# Editing a minibinder against an NAD(P)-binding domain-containing protein

The target is an NAD(P)-binding domain-containing protein from Lentilactobacillus senioris.

Target sequence: MTKLLIIGAKGSLQQAVAANVLAELEAEITLFDQNLNLEDVTNEMREKVVTGEISDEPLLASAMREQDIVFLAVNGNNQAVETIINQMKQAKVERLILVLPREISNEVAINDTVENSGLNYTILRPDWLPLDVASPEEVRHQIAQIATRIVQDPQNYQTESMEIN

Starting binder sequence: SIKEKEKENVERRKKKLKKMTEYIEKEIMSLPNVSEESIEVYEKYEEVAKEFMKNLGDPEKNKKLFEELVALFTEADELAEKQ

The predicted pose of the binder on its target:
């Protein structure tokens, strides 16, 4: 059973990813974020909650143990990305799904950090409100579907960067 | 040319700003019982949008202001989703 770690799990994108993975696959999910509680869990048998900050390195290291894939959506904080990558390497977690929105702060620096990481990455590059799309929810749904395909077959989309309309 | 790409970027950002602003106003700020946090984010968004429009001729400043607008839009949308 594939084990997925979702960082920032309180967010709407991360919840959409978790819900779609649980609906379509036999996977176990670890939810990592601040202020998580049992109400953020929709499947108690396959979801585990770890409440804390990525700056709590022992906690993050514990959350990384035995994970197959990490899902991380970034908001311009390259130091956070570096911390996650280092913990992945220490835990020998090689597969990274990274969401790097277009037009955010530090976009190039974060891209370079991930591409130089040595990890088996996929970078998804959404535009949250494309001109021909009615709401960001449609974009979140598209990302959740792609993330689910990667969880189902981690060899797909290896070392690729993909724009999401 | 470099100048032509800069003009194309500015025009793309202006169109995107119009759509983001329409979305926030129609889908977020029009709702009953809008939270104080959402109002604060929208007020900041409007302030940055005005500064963006004043700086269309400065490519570096224009890009940074637009990055801030995208971040504020994302925050506004997230707050609305948690309502």
């Amino acid at each position: 059973m594939t084990k997925l770690l979702i960082i920032g799990a309180k967010g709407s994108l991360q919840q959409a990813v978790a819900a779609n993975v649980l609906a379509e696959l036999e996977a176990e999910i670890t939810l990592f974020d601040q202020n998580l509680n049992l109400e953020d869990v929709t499947n108690e048998m396959r979801e585990k909650v770890v409440t804390g900050e990525i700056s709590d390195e022992p906690l993050l290291a514990s959350a990384m143990r035995e994970q197959d894939i990490v899902f991380l959506a970034v908001n311009g904080n390259n130091q956070a990305v570096e911390t996650i990558i280092n913990q992945m390497k220490q835990a020998k977690v090689e597969r990274l799904i990274l969401v790097l929105p277009r037009e955010i702060s530090n976009e190039v620096a974060i891209n370079d950090t991930v591409e130089n990481s040595g990890l088996n990455y996929t970078i998804l590059r959404p535009d949250w409100l494309p001109l021909d799309v009615a709401s960001p929810e449609e974009v979140r749904h598209q990302i959740a579907q792609i993330a689910t395909r990667i969880v189902q077959d981690p060899q797909n989309y290896q070392t690729e960067s993909m724009e999401i309309n | 040319s470099i100048k032509e790409k800069e003009k194309e970027n500015v025009e793309r950002r202006k169109k995107k700003l119009k759509k983001m602003t329409e979305y926030i106003e129609k889908e977020i700020m029009s709702l009953p019982n809008v939270s104080e946090e959402s109002i604060e984010v929208y007020e900041k968004y409007e302030e940055v949008a005005k500064e963006f429009m004043k700086n269309l001729g400065d490519p570096e400043k224009n890009k940074k202001l637009f990055e801030e607008l995208v971040a504020l839009f994302t925050e506004a949308d997230e707050l609305a989703e948690k309502q």

All structures and binding effects described here are predicted by computation rather than measured in a laboratory.

## Step 1: Lys19Ile

The sequence containing Lys19Ile is predicted to bind far more loosely than the starting design, our first template. Lys19, in the binder's first helix, lies against target Leu129 and Leu131 and hydrogen-bonds to the backbone of Pro130, Leu131 and Val133. Lysine suits this loop because its carbon stem can rest on leucines while its amino tip reaches backbone oxygens. Isoleucine offers only the greasy part, which probably explains why the variant cannot be placed reliably on the target.

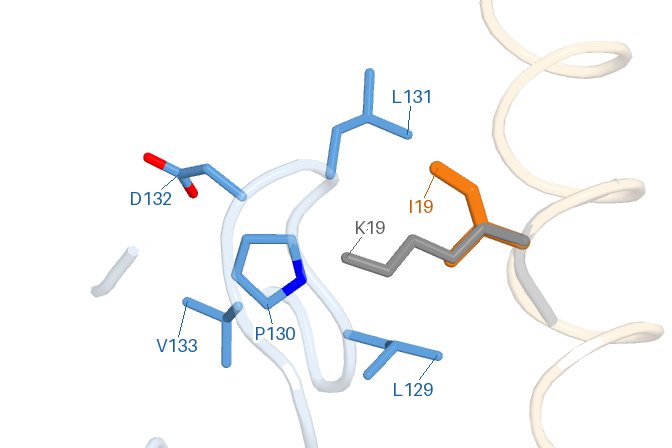
Lys19Ile overlaid on the template's pose near target Leu129 to Val133, with the old side chain gray, the new one orange and target residues blue. The close-ups each come from a single predicted structure, whose polar contacts are dashed; the text follows the consensus of the predictions, so the two can differ.

## Step 2: Tyr23Leu

For Tyr23Leu, predicted affinity is severely compromised. Tyr23 sits a helical turn beyond Lys19, its ring against target Leu129, Ser135 and Pro136. With leucine, no dependable binding arrangement emerges. Aromatic rings pack well on proline, and a shorter, branched side chain probably cannot cover the same surface. The template keeps Tyr23.

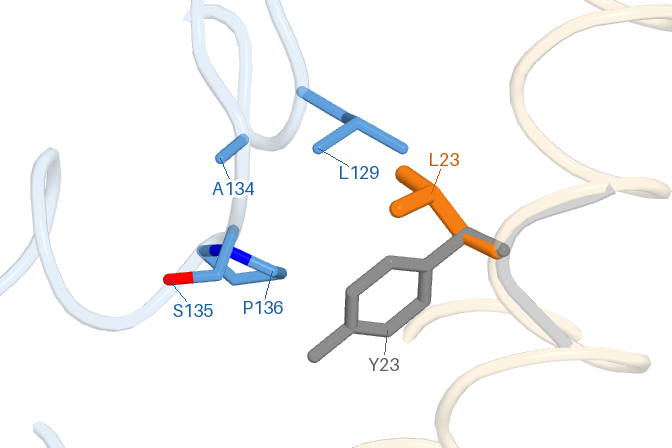
Tyr23Leu overlaid on the template's pose beside target Leu129, Ser135 and Pro136.

## Step 3: Phe66Met

Following Phe66Met, the binder's computed affinity decreases sharply relative to the template. Phe66, in the third helix, rests on target Glu103. Methionine keeps that contact, but binder Lys16 stops packing against target Leu129. The rigid ring may help hold the binder's helices in position in a way that flexible methionine cannot, so phenylalanine stays.

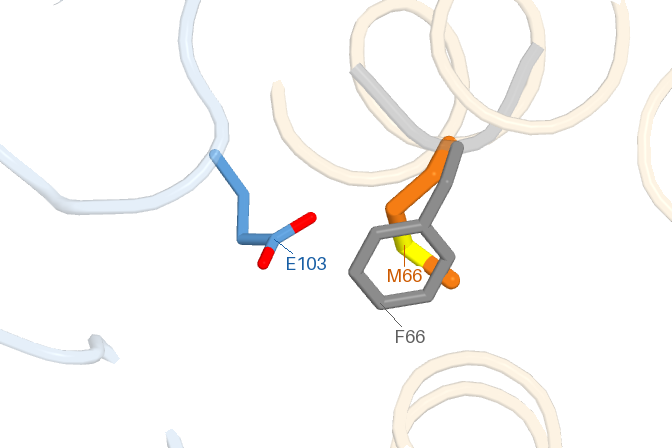
Phe66Met beside target Glu103.

## Step 4: Lys15Glu

Should the binder carry Lys15Glu, its affinity is expected to fall. Both lysine and glutamate at this first-helix position merely graze target Leu131, so the contacts do not explain the loss. One possibility is that a negative charge is unwelcome near a target loop containing Asp127 and Asp132. The edit is dropped.

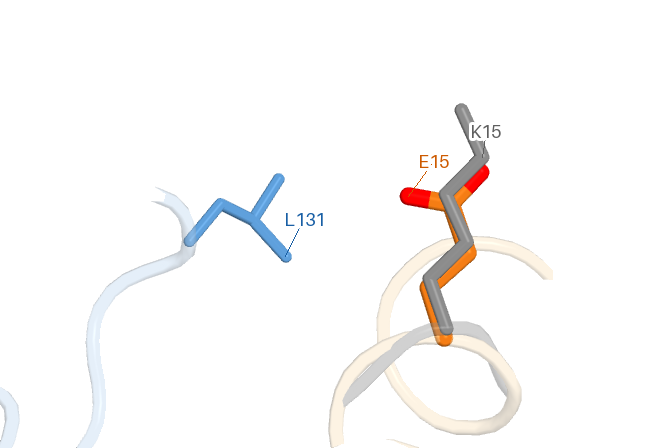
Lys15Glu near target Leu131.

## Step 5: Glu67Leu

With Glu67Leu, the binder is predicted to hold the target much more loosely. Glu67, in the third helix, leans on target Ile104, and leucine might seem a natural partner for that hydrophobic residue. Yet the modelled complex becomes too uncertain to read. The original contact does not reveal why, though it shows that matching one neighbor's chemistry is an incomplete guide. Glu67 remains.

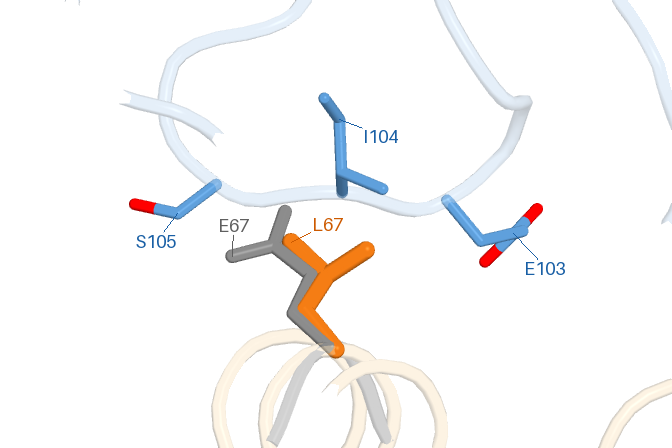
Glu67Leu overlaid on the template's pose near target Glu103, Ile104 and Ser105.

## Step 6: Glu78Lys

Predicted affinity is badly compromised by Glu78Lys. Further along the third helix, Glu78 hydrogen-bonds to both the backbone and the side chain of target Ser12. A carboxylate can accept bonds from a backbone NH and a hydroxyl, whereas lysine's charged tip can only donate. That mismatch is a likely reason the variant finds no convincing position on the target, and it is set aside.

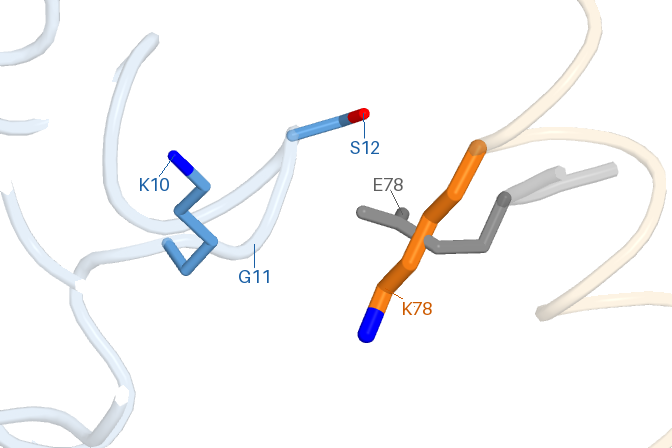
Glu78Lys near target Lys10, Gly11 and Ser12.

## Step 7: Lys82Arg

Modelled affinity increases after Lys82Arg. Near the end of the third helix, Lys82 only brushes target Lys10, and arginine makes no lasting contact with the target at all. The charge is unchanged, and the contacts offer no explanation for the gain. Arginine's somewhat greater preference for helices might contribute. This variant becomes the template.

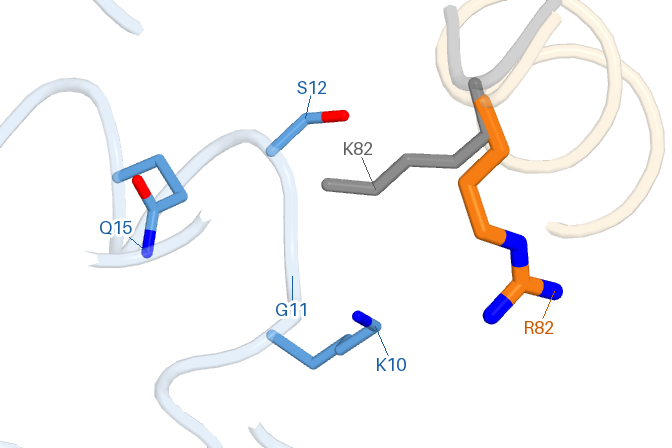
Lys82Arg with target Lys10, Gly11, Ser12 and Gln15.

## Step 8: Phe66Lys/Val70Asn

If the binder carries Phe66Lys/Val70Asn, its predicted affinity drops steeply. In the template, Phe66 lies on target Glu103, while Val70, a turn away, lightly touches Arg102, Glu103 and Ile104. Lysine could in principle pair with Glu103, but no trustworthy complex results. Making both positions polar may disrupt a hydrophobic patch on the third helix. The loss fits the earlier sensitivity of position 66, although it cannot be assigned to either edit alone. Neither is kept.

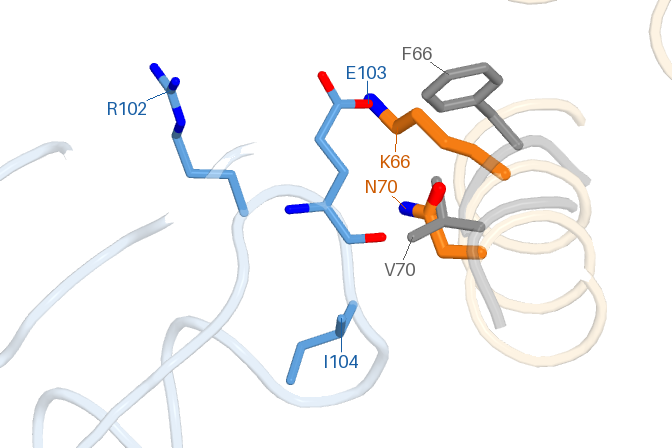
Phe66Lys/Val70Asn overlaid on the template's pose beside target Arg102, Glu103 and Ile104.

## Step 9: Glu67Pro

The sequence containing Glu67Pro is expected to bind far more weakly. In the current template, Glu67 rests against target Glu103 and Ile104; with proline, the binder's placement is unresolved. Proline lacks a backbone NH and tends to distort helices. Since helix-friendly leucine also fares poorly, however, glutamate's own reach or polarity probably matters too. The template is unchanged.

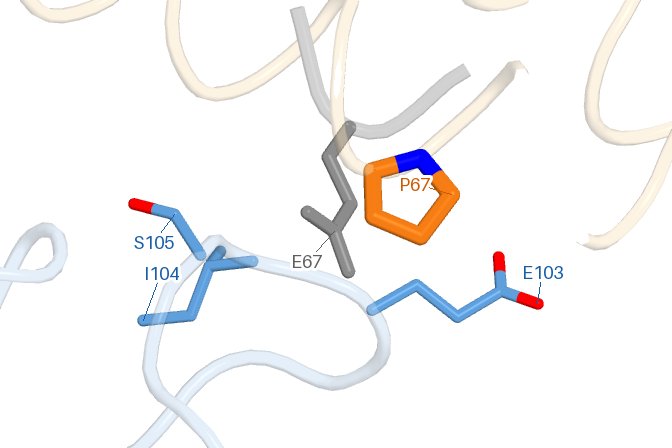
Glu67Pro near target Glu103, Ile104 and Ser105.

## Step 10: Lys16Arg

For Lys16Arg, computed affinity is heavily compromised. Lys16, in the first helix, forms a salt bridge with target Asp127, hydrogen-bonds to the backbone of Leu129 and packs against that leucine. Arginine preserves the salt bridge and lies against Asp127, but gives up its hold on Leu129. Its broad, flat tip apparently fits less well than lysine's compact one. Charge alone is not enough here, and lysine stays.

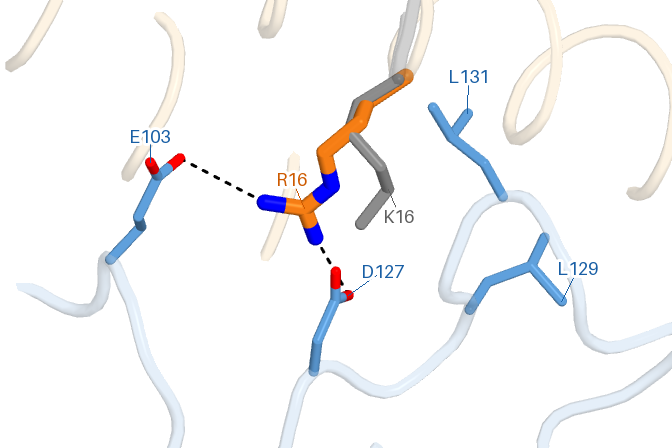
Lys16Arg among target Glu103, Asp127, Leu129 and Leu131.

## Step 11: Thr74Ile

Relative to the template, predicted affinity increases following Thr74Ile. Thr74, in the third helix, scarcely reaches target Trp128. Isoleucine packs against both Trp128 and Pro101, and neighboring binder Phe73 now meets Trp128 as well. The edit keeps threonine's branching near the backbone while trading a hydroxyl for more hydrocarbon, which plausibly fills an underused hydrophobic space. Ile74 joins Arg82 in the template.

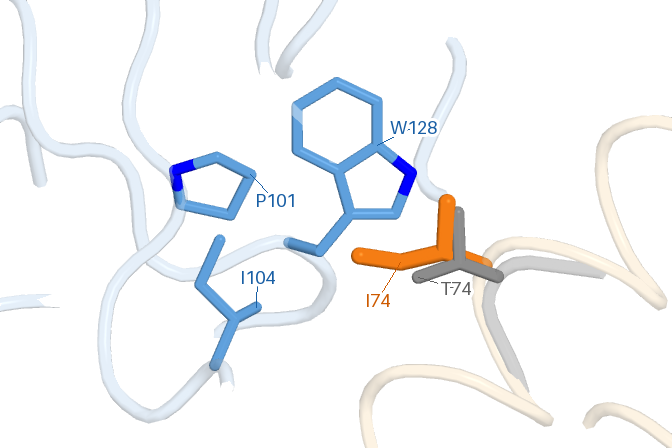
Thr74Ile beside target Pro101, Ile104 and Trp128.

## Step 12: Phe73Tyr/Ile74Leu

Should the binder carry Phe73Tyr/Ile74Leu, its affinity is predicted to fall a long way. Phe73 sits against target Trp128, Leu129 and Pro136. Tyrosine keeps the Leu129 contact and hydrogen-bonds to the Trp128 backbone, but no longer packs on Trp128 or Pro136. Leu74 retains Trp128 and loses Pro101.

The changes spread to the first helix. Binder Met20 gains contact with target Leu129, but Lys16 loses its hydrogen bond to the Leu129 backbone, and Lys19 loses those to Pro130 and Leu131. These conservative edits seem to shift the whole fit, though their individual effects cannot be separated. Both are discarded.

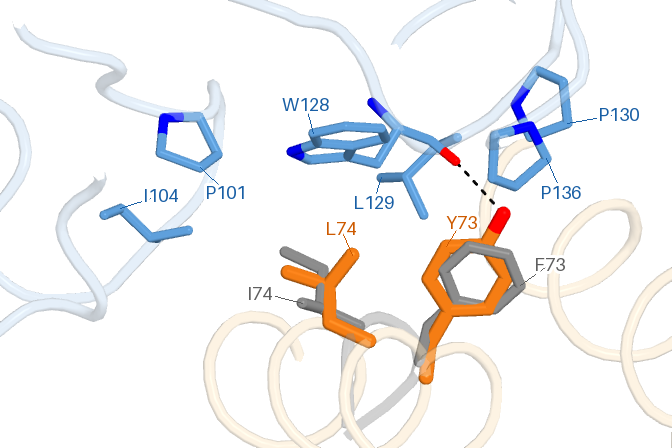
Phe73Tyr/Ile74Leu with target Pro101, Trp128, Leu129 and Pro136.

## Step 13: Glu8Lys/Ala71Ser

The sequence containing Glu8Lys/Ala71Ser is modelled as binding more tightly. Position 8, in the first helix, has no persistent target contact before or after. Ala71, in the third helix, has none either, but serine adds a small hydroxyl suited to polar neighbors. Ser71 hydrogen-bonds to target Asn75 through both side chain and backbone, and also to the backbone of Ser105.

Elsewhere, binder Val70 settles onto target Glu103 and Ile74 onto Asn75, while binder Arg13 loses its salt bridge to Glu103 and Glu78 stops packing on Gly11. Serine's new bonds are an appealing explanation, but the charge reversal at position 8 could also contribute, and neither edit is tested alone. Both enter the template.

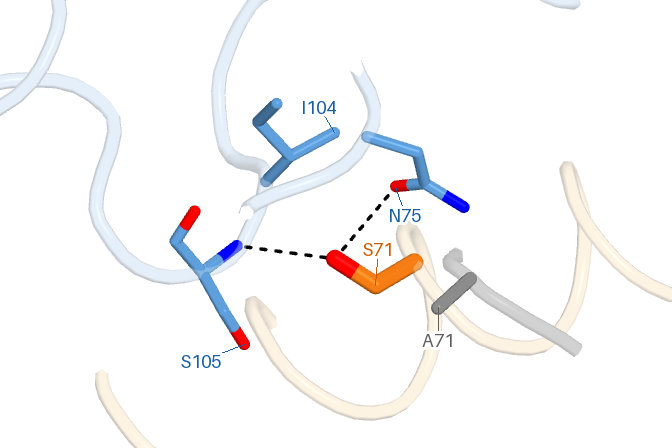
Ala71Ser beside target Asn75, Ile104 and Ser105.

## Step 14: Lys19Glu

With Lys19Glu, expected affinity is greatly compromised. Lys19 in the template still lies on target Leu129 and Leu131 and bonds to the backbone of Pro130, Leu131 and Val133. The glutamate variant has no credible bound arrangement. Like isoleucine, a charged glutamate cannot donate hydrogen bonds to backbone oxygens, so both results suggest that the amino tip matters. Lys19 is retained.

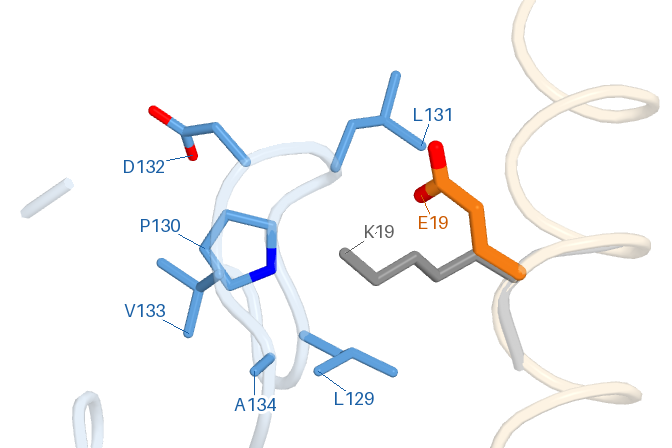
Lys19Glu overlaid on the template's pose along target Leu129 to Ala134.

## Step 15: Phe73Asp

Following Phe73Asp, predicted affinity decreases substantially against the template. Aspartate touches and hydrogen-bonds to target Trp128, but abandons the ring's contacts with Leu129 and Pro136. Binder Val70 gains packing on Trp128, and Glu78 a hydrogen bond to target Asn75. Meanwhile, binder Lys16 loses its bond to the Leu129 backbone and Lys19 lets go of Leu131. As in the variant containing Tyr73, new polar contacts apparently fail to compensate for lost packing and a loosened first helix. Phe73 stays.

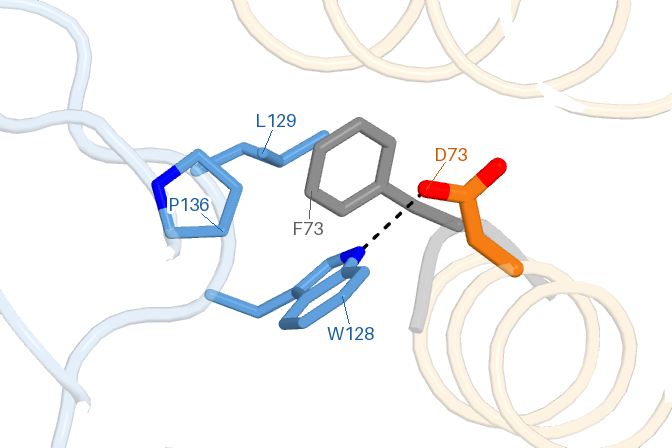
Phe73Asp beside target Trp128, Leu129 and Pro136.

## The resulting design

The best design comes from step 13 and carries Glu8Lys/Ala71Ser/Thr74Ile/Lys82Arg. It is predicted to bind far better than the starting design, with a confidently modelled interface.

Final binder sequence: SIKEKEKKNVERRKKKLKKMTEYIEKEIMSLPNVSEESIEVYEKYEEVAKEFMKNLGDPEKNKKLFEELVSLFIEADELAERQ

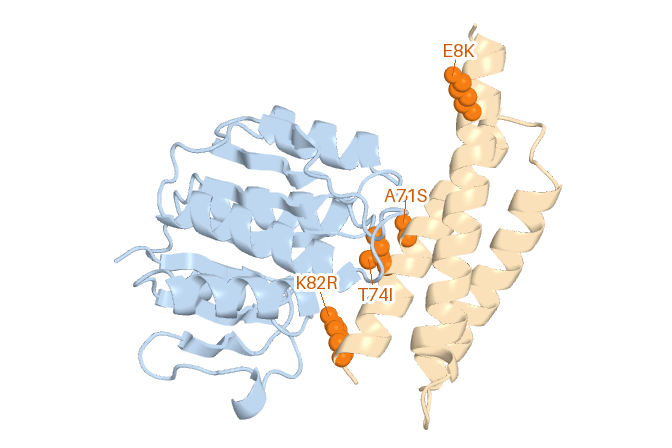
The final complex, with the target pale blue, the binder pale orange and side chains that differ from the start as orange spheres.

## What this target wants from a binder

Along the target's Asp127 to Pro136 loop, the predictions favor lysines at binder positions 16 and 19, combining packing with hydrogen bonds to the backbone. They also favor aromatic Tyr23 and Phe73 over target Leu129 and Pro136, with hydrophobic Ile74 against Pro101 and Trp128.

Around target Glu103 and Ile104, the preferred binder residues are Phe66 and Glu67, accompanied by Val70. Binder Glu78 supplies an acceptor for target Ser12. Salt bridges from binder Arg12 to target Glu103, and from Asp77 and Glu81 to target Arg140, appear in both the starting and final designs, though no step tests them. Small, polar Ser71 is favored together with Lys8, and Arg82 helps for reasons the contacts leave open.

The predictions argue against reversing the charge at binder positions 15, 19 or 78, removing the rings at 23, 66 or 73, and placing leucine or proline at 67. Even a similar side chain, such as arginine at 16, is disfavored where it gives up the original's fit against the target loop.